# Fitting a two-helix minibinder to an archaeal nucleotidyltransferase

How does a small protein settle onto a surface that mixes acids, bases and hydrophobic groups? That was the problem posed by this nucleotidyltransferase from Archaeoglobaceae. The site placed acidic loops beside a helix rich in lysine and arginine, with nonpolar side chains among them, so a charge that suited one neighbor could offend the next.

Here is the target sequence, possibly a single domain of the enzyme: MEKELKVIKEVILEIAEEHGIEVEKVVLFGSRARGDFKEDSDWDILIVTNERLDKNAKSKFILEVRREIVWKLEVPVDVIVVDSNKYGEYEQVYGSVIGQAASEGITV

And here is the starting binder, 65 residues forming two helices joined by a loop: RRRRLLRLLRRLIRRFIRRLRRFLIYLARNGDDDDPDYIWYMIVFFYNSIIIIKEVFTRYRRAQQ

Structure prediction before any mutation:
Amino acid sequence: MEKELKVIKEVILEIAEEHGIEVEKVVLFGSRARGDFKEDSDWDILIVTNERLDKNAKSKFILEVRREIVWKLEVPVDVIVVDSNKYGEYEQVYGSVIGQAASEGITV
Amino acid sequence: RRRRLLRLLRRLIRRFIRRLRRFLIYLARNGDDDDPDYIWYMIVFFYNSIIIIKEVFTRYRRAQQ
């Protein structure tokens, strides 16, 4: 798991730089963060950016990150991108994906 | 090499179907409080997943030739 997370972080930071995006942190959440995962469990990743991205920029960033991780690690991955303000607003909100990532997540 | 691509393709398709089933269940519950950000995210997920599945399938097919 530690080697996969290093690749994931490297991919995210490299693509973010190409897009001019500043990444505040990368959070692994879900079953792999909780430790109750199976071999075929999803990789759930939350990316917190310093600046708010419009929907088109966010969608393109998500696609490129997912695509590169699929090719390098041969695993499906789920990627959610939020800005720092939204992360702070929702990190205490139970039932939200951000709240889940803040509660159980592992900073990569 | 071709076996790894086939396994990856199967995992991507299985995941796509599982997420589609969950999303349809979400939509079928009384949708008065639907979250438009979640709906947008799932639409992006399905669109991107189709692109990725097509790319993996194309590579798998070319590895046969």

Every structure and effect that follows was predicted by a model, and none was tested at the bench. Each candidate was built on the current lead and compared with it, beginning with the starting binder.

## Glu55Pro

What Glu55Pro did to predicted binding was reduce it sharply. Glu55, in the binder's second helix, had lain against the target's Arg67 and formed a salt bridge with it. With proline, the model could not place the binder reliably. Proline lacks both the charge and the backbone NH that a helix uses, and either loss could have mattered.

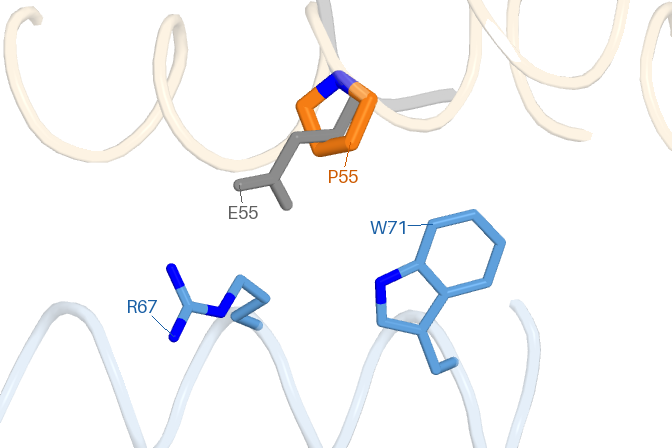
Glu55Pro overlaid on the earlier design's pose near target Arg67 and Trp71, with the old side chain gray, the new one orange and target residues blue. The close-ups each come from a single predicted structure, whose polar contacts are dashed; some don't hold up in repeat predictions, and the text doesn't count them.

## Arg14Gln and Ile52Val

After Arg14Gln and Ile52Val, the binder was predicted to hold the target more loosely than the current lead did. On the first helix, Arg14 had paired with target Asp40, whereas glutamine found no lasting partner. On the second, Ile52 had reached target Leu63, Arg66, Arg67 and Val70, whereas the shorter valine reached only Val70. Either loss could explain the drop.

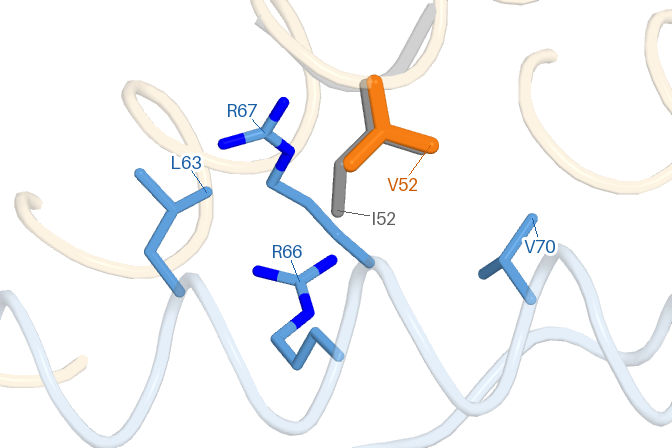
Ile52Val beside target Leu63, Arg66, Arg67 and Val70.

## Arg14Lys, Arg19Tyr, Ile52Gln and Glu55Thr

The computed verdict on Arg14Lys, Arg19Tyr, Ile52Gln and Glu55Thr together was strongly affinity-reducing. No dependable complex emerged. Tyrosine removed the charge that binder Arg19 had offered to target Asp42 and Asp78, threonine removed the partner of target Arg67, and glutamine made position 52 polar. Lysine at least kept its charge, but the blame could not be divided.

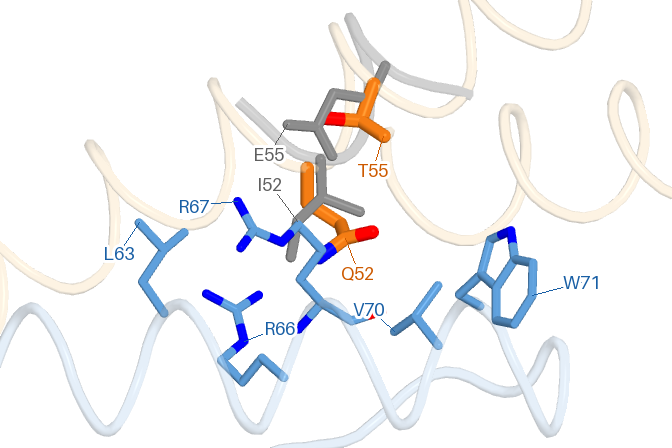
Ile52Gln and Glu55Thr near target Leu63, Arg66, Arg67, Val70 and Trp71.

## Arg11Glu

In predicted binding, Arg11Glu made the binder far inferior to the current lead. Arg11, on the first helix, had rested against target Pro76, close to the like charge of target Arg32. You might expect a charge reversal to help, yet the pose became uncertain. The target's Glu39, Asp40 and Glu74 were also nearby, and they probably made this a poor place for another acid.

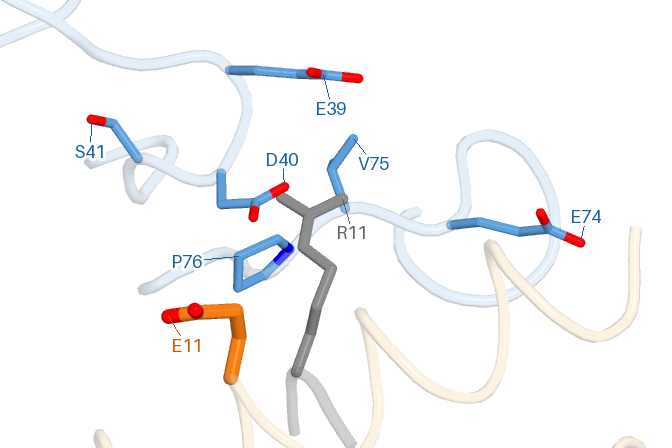
Arg11Glu near target Glu39, Asp40, Glu74 and Pro76.

## Leu8Glu and Arg19Lys

Leu8Glu with Arg19Lys yielded a binder expected to grip the target far less firmly, and its placement was unresolved. Leu8, on the first helix, had nestled against target Val70 and Glu74, so glutamate would have put a charge beside a hydrophobic group and another acid. That looked harsher than trading one base for another opposite target Asp42 and Asp78, though this candidate could not separate the two.

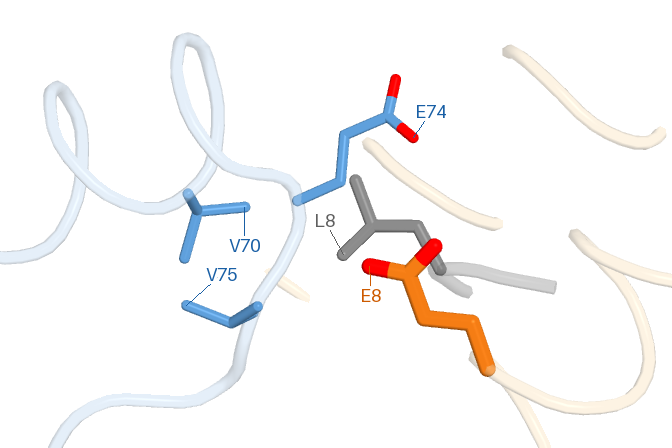
Leu8Glu beside target Val70, Glu74 and Val75.

## Arg15Gln

What Arg15Gln did to modelled binding was improve it greatly, and this candidate became the current lead. Arg15, midway along the first helix, had formed salt bridges with target Asp42 and Asp78, but it also sat close to the positive charge of target Arg66. Glutamine gave up those bridges, stayed against Asp42 and Pro76, kept the hydrogen bond to the backbone of Val77, and now hydrogen-bonded to Arg66.

Notice the trade: turning a repulsive neighbor into a partner was apparently worth more than the salt bridges. Elsewhere, binder Arg11 moved away from target Arg32 and paired with Glu39, while binder Leu8 reached target Val75.

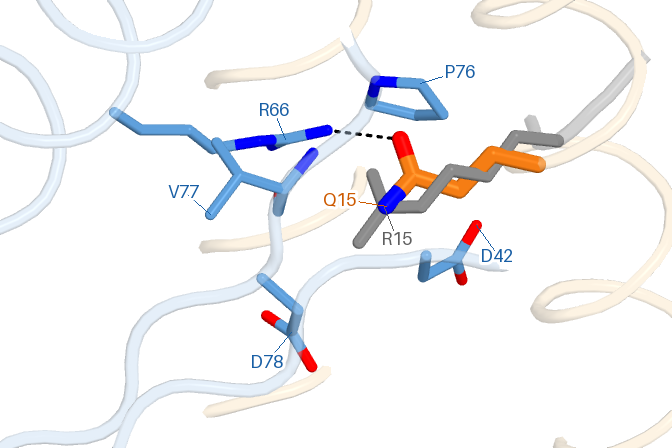
Arg15Gln among target Asp42, Arg66, Pro76, Val77 and Asp78.

## Trp40Phe

After Trp40Phe, the binder was predicted to hold on about as tightly as the current lead, which stayed in place. Trp40, early in the second helix, had lain against target Lys55, Lys58 and Ser59, and the smaller ring kept only Lys55. Binder Gln15 lost its bond to target Arg66, while binder Val44 gained target Ile62 and Arg11 bonded to the backbone of target Glu39. These shifts may have balanced out.

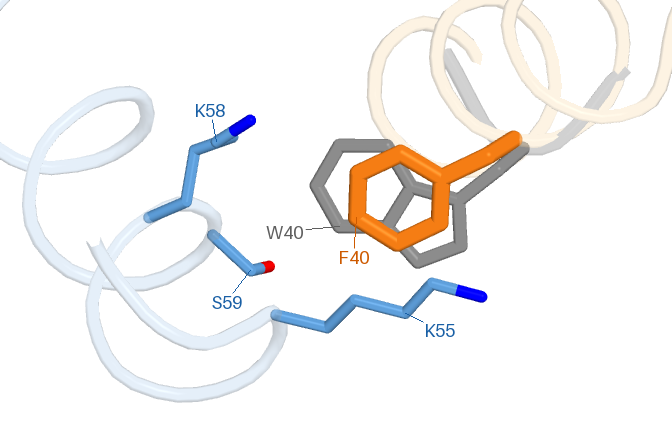
Trp40Phe beside target Lys55, Lys58 and Ser59.

## Arg4Leu, Arg11Asn, Asp37Glu and Ile52Phe

The predicted verdict on Arg4Leu, Arg11Asn, Asp37Glu and Ile52Phe was strongly affinity-reducing, and the model settled on no clear arrangement. The first two edits removed the charges that had paired with target Glu74 and Glu39. Glutamate lengthened the binder's loop acid facing target Lys86, and phenylalanine brought a bulky ring to where Ile52 had fitted against the target helix. Any of them could have contributed.

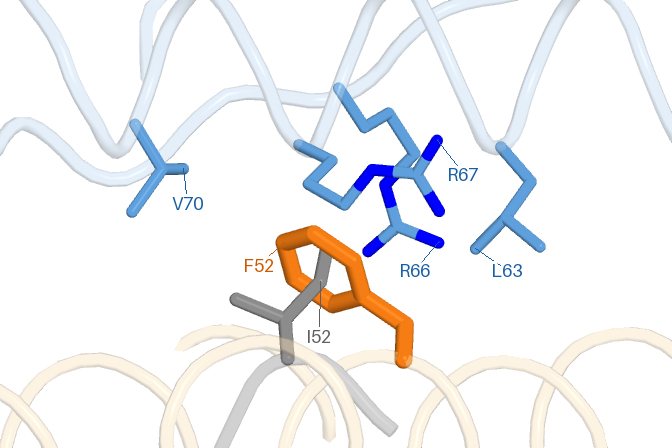
Ile52Phe beside target Leu63, Arg66, Arg67 and Val70.

## Tyr41Arg and Met42Ala

In computed binding, Tyr41Arg with Met42Ala made the binder superior to the current lead, and both edits were carried forward. Tyr41, early in the second helix, had touched target Ile62 and Ile80 and hydrogen-bonded to the backbone of Val81. Arginine lay against Ile80 and Val97 instead, presumably using its long hydrocarbon stem. Binder position 42 had no persistent contact before or after.

Farther away, binder Leu5 gained target Trp71 and the loop's Asp34 gained target Val93 and Gly95, while binder Arg19 lost salt bridges to target Asp42 and Asp44. The binder may have settled differently, but neither edit could be credited alone.

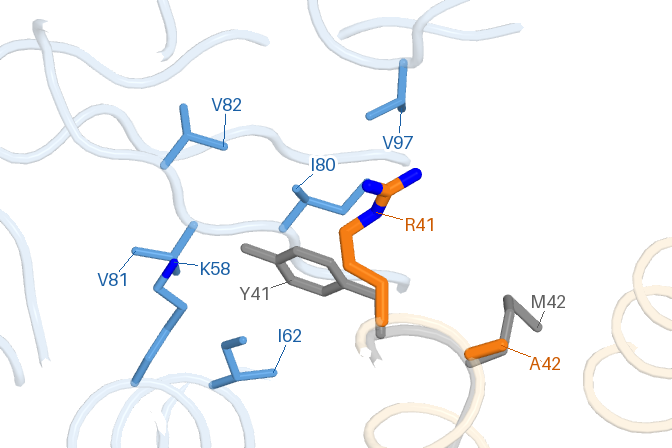
Tyr41Arg and Met42Ala near target Ile62, Ile80, Val81 and Val97.

## Leu8Ile and Arg11Lys

Leu8Ile with Arg11Lys yielded a binder expected to grip about as firmly as the current lead, so neither was kept. Isoleucine retained target Glu74 but lost Val70 and Val75. Lysine did what arginine had done, touching target Pro76 and bonding to the backbone of Glu74. New salt bridges, from binder Arg18 and Arg22 to target Asp40 and Asp42 respectively, may have offset the lost packing.

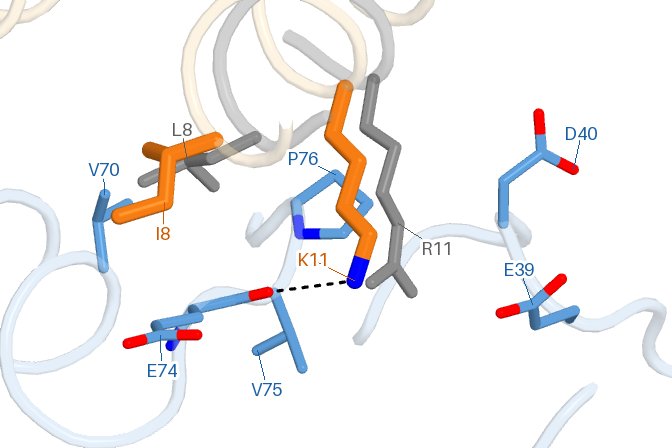
Leu8Ile and Arg11Lys near target Val70, Glu74, Val75 and Pro76.

## Arg2Ala, Arg22Ala, Asn48Thr and Arg59Glu

What Arg2Ala, Arg22Ala, Asn48Thr and Arg59Glu did to predicted binding was improve it, and all four entered the current lead. On the second helix, Thr48 kept asparagine's contact with target Leu63 and added a hydrogen bond to Arg66, a natural fit for a residue with both a methyl and a hydroxyl. Position 59 lay against target Trp71 with either charge, and binder Val44 gained target Ser59.

Positions 2 and 22, on the first helix, had no stable partners before or after. The new hydrogen bond was one possible explanation, and shedding positive charge from a very basic binder was another.

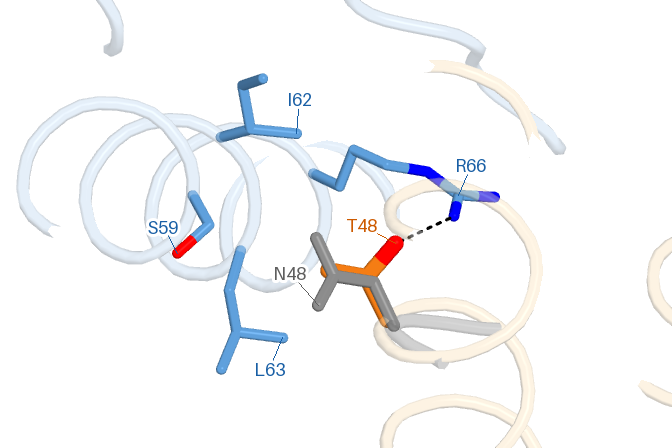
Asn48Thr near target Ser59, Ile62, Leu63 and Arg66.

## Arg19Lys

After Arg19Lys alone, the binder was modelled to hold on about as tightly as the current lead, and arginine stayed. By now this first-helix arginine only grazed target Asp78. Lysine made a salt bridge there without evident benefit, perhaps because pairing charges costs them their surrounding water. This also pointed toward Leu8Glu in the earlier pair, although the background had since changed.

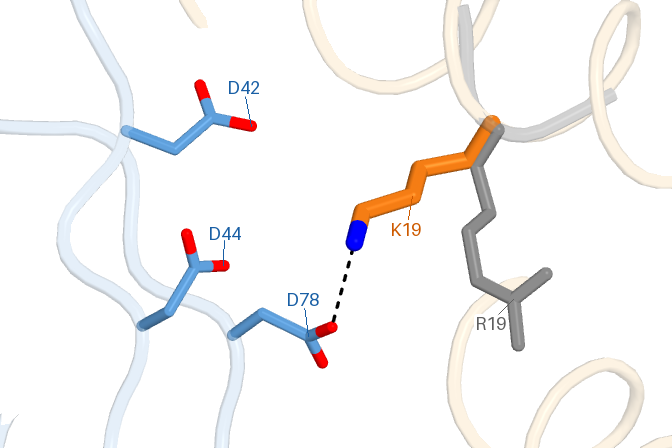
Arg19Lys near target Asp42, Asp44 and Asp78.

## Trp40Phe on the current lead

The computed verdict on Trp40Phe in this background was affinity-neutral, and it was not adopted. Both rings lay against target Lys55 and Lys58, and binder Arg11 picked up target Asp40. Either aromatic face seemed enough to cover the lysines' hydrocarbon stems.

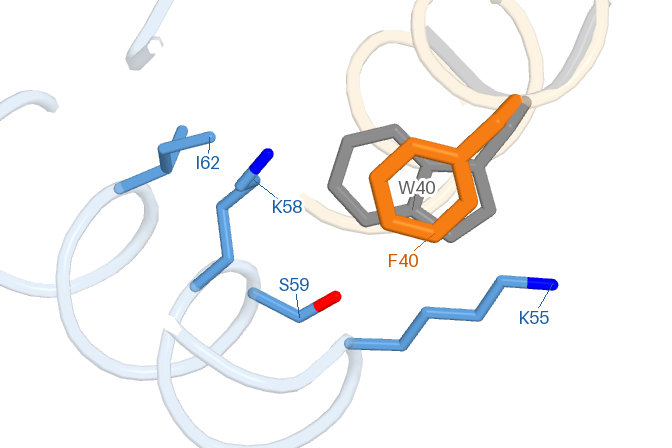
Trp40Phe beside target Lys55, Lys58, Ser59 and Ile62.

## Arg29Val

In predicted binding, Arg29Val left the binder on par with the current lead, which was retained. Neither side chain, at the end of the first helix, engaged the target consistently. Removing a positive charge was therefore not helpful everywhere.

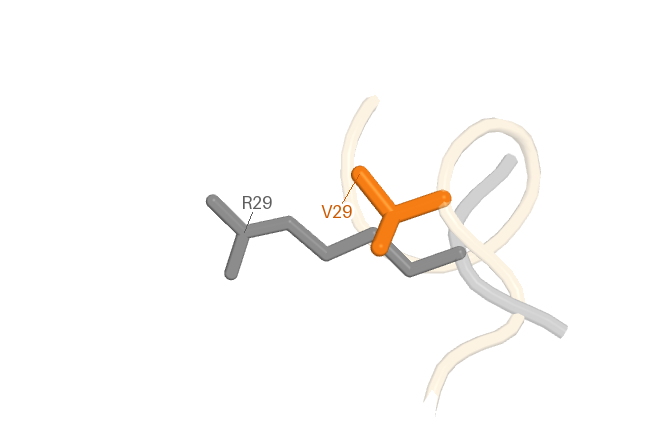
Arg29Val, with no target residue close enough to be drawn.

## Leu8Glu, Asp37Trp, Val44Gln and Ile51Asn

Leu8Glu, Asp37Trp, Val44Gln and Ile51Asn yielded a binder expected to grip far less firmly, with no trustworthy docking position. Tryptophan removed the loop's acid opposite target Lys86. The other edits put polar groups where Leu8 had met target Val70, Glu74 and Val75, Val44 had met Ser59 and Ile62, and Ile51 had met Leu63. Losing so much hydrophobic contact was a plausible cause, though no single edit was isolated.

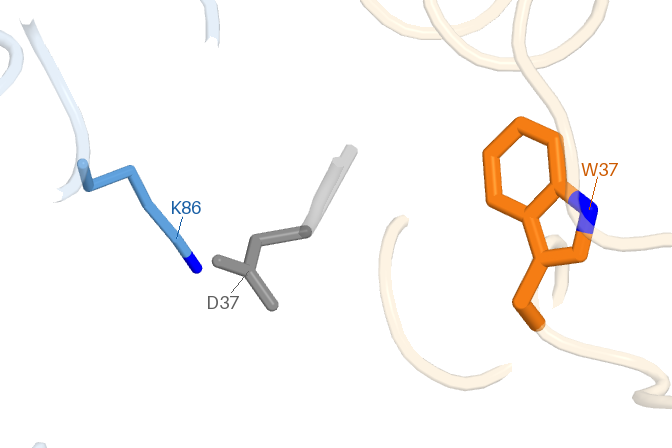
Asp37Trp overlaid on the earlier design's pose beside target Lys86.

## Leu5Ala, Asp37Arg, Arg41Ile and Ile52Phe

What Leu5Ala, Asp37Arg, Arg41Ile and Ile52Phe did to modelled binding was reduce it severely, leaving the pose in doubt. Alanine shortened the side chain touching target Trp71, and arginine set a like charge opposite target Lys86. Isoleucine offered less reach toward target Ile80 and Val97, while phenylalanine may have crowded the target helix. Their individual shares remained unknown.

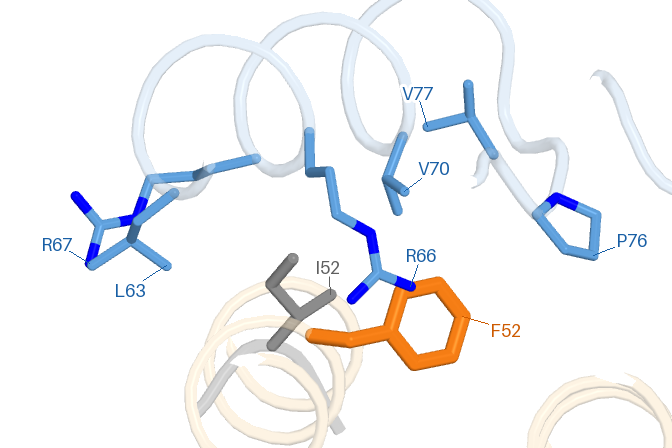
Ile52Phe overlaid on the earlier design's pose near target Leu63, Arg66, Arg67 and Val70.

## Leu8Ala, Arg11Gln, Leu12Lys and Ser49Ala

After Leu8Ala, Arg11Gln, Leu12Lys and Ser49Ala, the binder was predicted to hold on far more loosely, and it could not be positioned with assurance. Leu8 and Leu12 had together covered target Val70, Val75 and Pro76; one was now truncated and the other charged. Position 11 lost its charge near the acidic loops, and position 49 lost the hydroxyl that had bonded to target Arg66. These losses may have compounded.

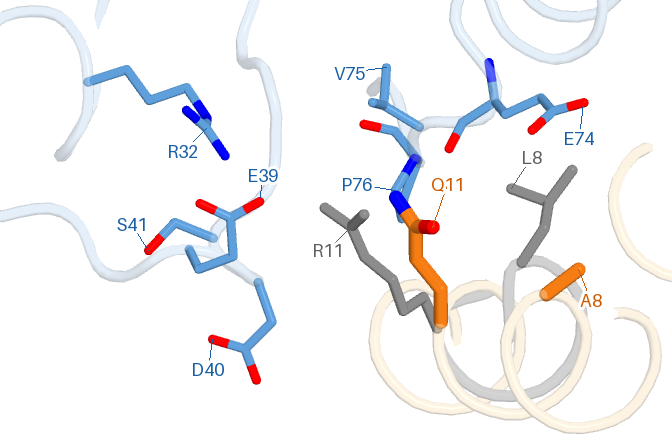
Arg11Gln and Leu8Ala overlaid on the earlier design's pose near target Arg32, Glu39, Glu74, Val75 and Pro76.

## Ile51Val

The predicted verdict on Ile51Val was affinity-neutral, and isoleucine stayed. Both side chains touched target Leu63 from the second helix, so the extra carbon appeared dispensable. Compare position 52 next door, where the same shortening had cost contacts.

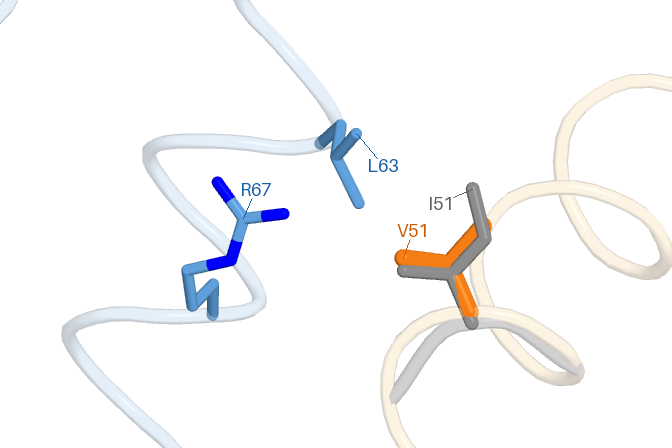
Ile51Val beside target Leu63 and Arg67.

## Leu8Trp

In computed binding, Leu8Trp made the binder far inferior to the current lead. Leucine had fitted against target Val70, Glu74 and Val75, but with tryptophan no convincing complex formed. The indole was probably too large, which suggested that size mattered here as well as hydrophobicity.

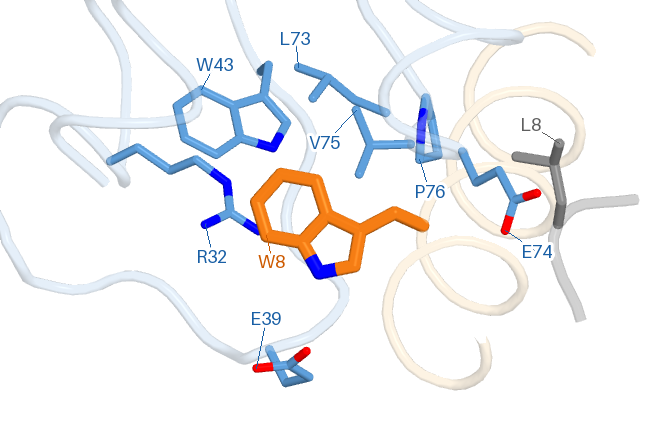
Leu8Trp overlaid on the earlier design's pose near target Leu73, Glu74, Val75 and Pro76.

## What this target wants from a binder

The best design carried Arg2Ala, Arg15Gln, Arg22Ala, Tyr41Arg, Met42Ala, Asn48Thr and Arg59Glu. It was predicted to bind far better than the starting binder, through a confidently modelled interface.

Its sequence was: RARRLLRLLRRLIRQFIRRLRAFLIYLARNGDDDDPDYIWRAIVFFYTSIIIIKEVFTEYRRAQQ

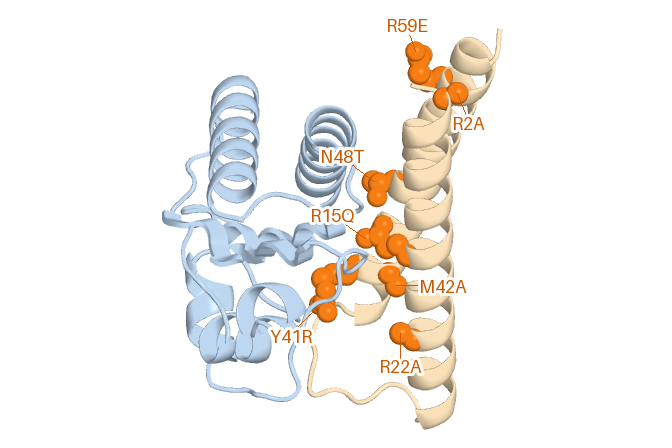
The whole final complex, with the target pale blue, the binder pale orange and the side chains that differ from the start as orange spheres.

The predictions favored neutral hydrogen-bonding groups around target Arg66, supplied by binder Gln15, Thr48 and Ser49, with the clearest evidence at position 15. They favored medium-sized aliphatic side chains at binder positions 8, 12 and 52, covering target Leu63, Val70, Val75 and Pro76. Position 40 accepted either aromatic ring tried, and position 51 accepted valine.

The favored design also matched charges locally. Binder Arg4, Arg11, Arg14 and Arg18 faced the acidic loops, while Asp37 and Glu55 met target Lys86 and Arg67. Binder Arg41 reached target Ile80 and Val97, though its benefit, like that of Thr48, was seen only alongside other edits.

Single edits argued against arginine at binder position 15, glutamate at 11, tryptophan at 8 and proline at 55. Combined edits suggested, less firmly, avoiding polar replacements in the hydrophobic contacts and any change of size at 52. Above all, the predictions favored checking every neighbor of a charged side chain before valuing its salt bridges.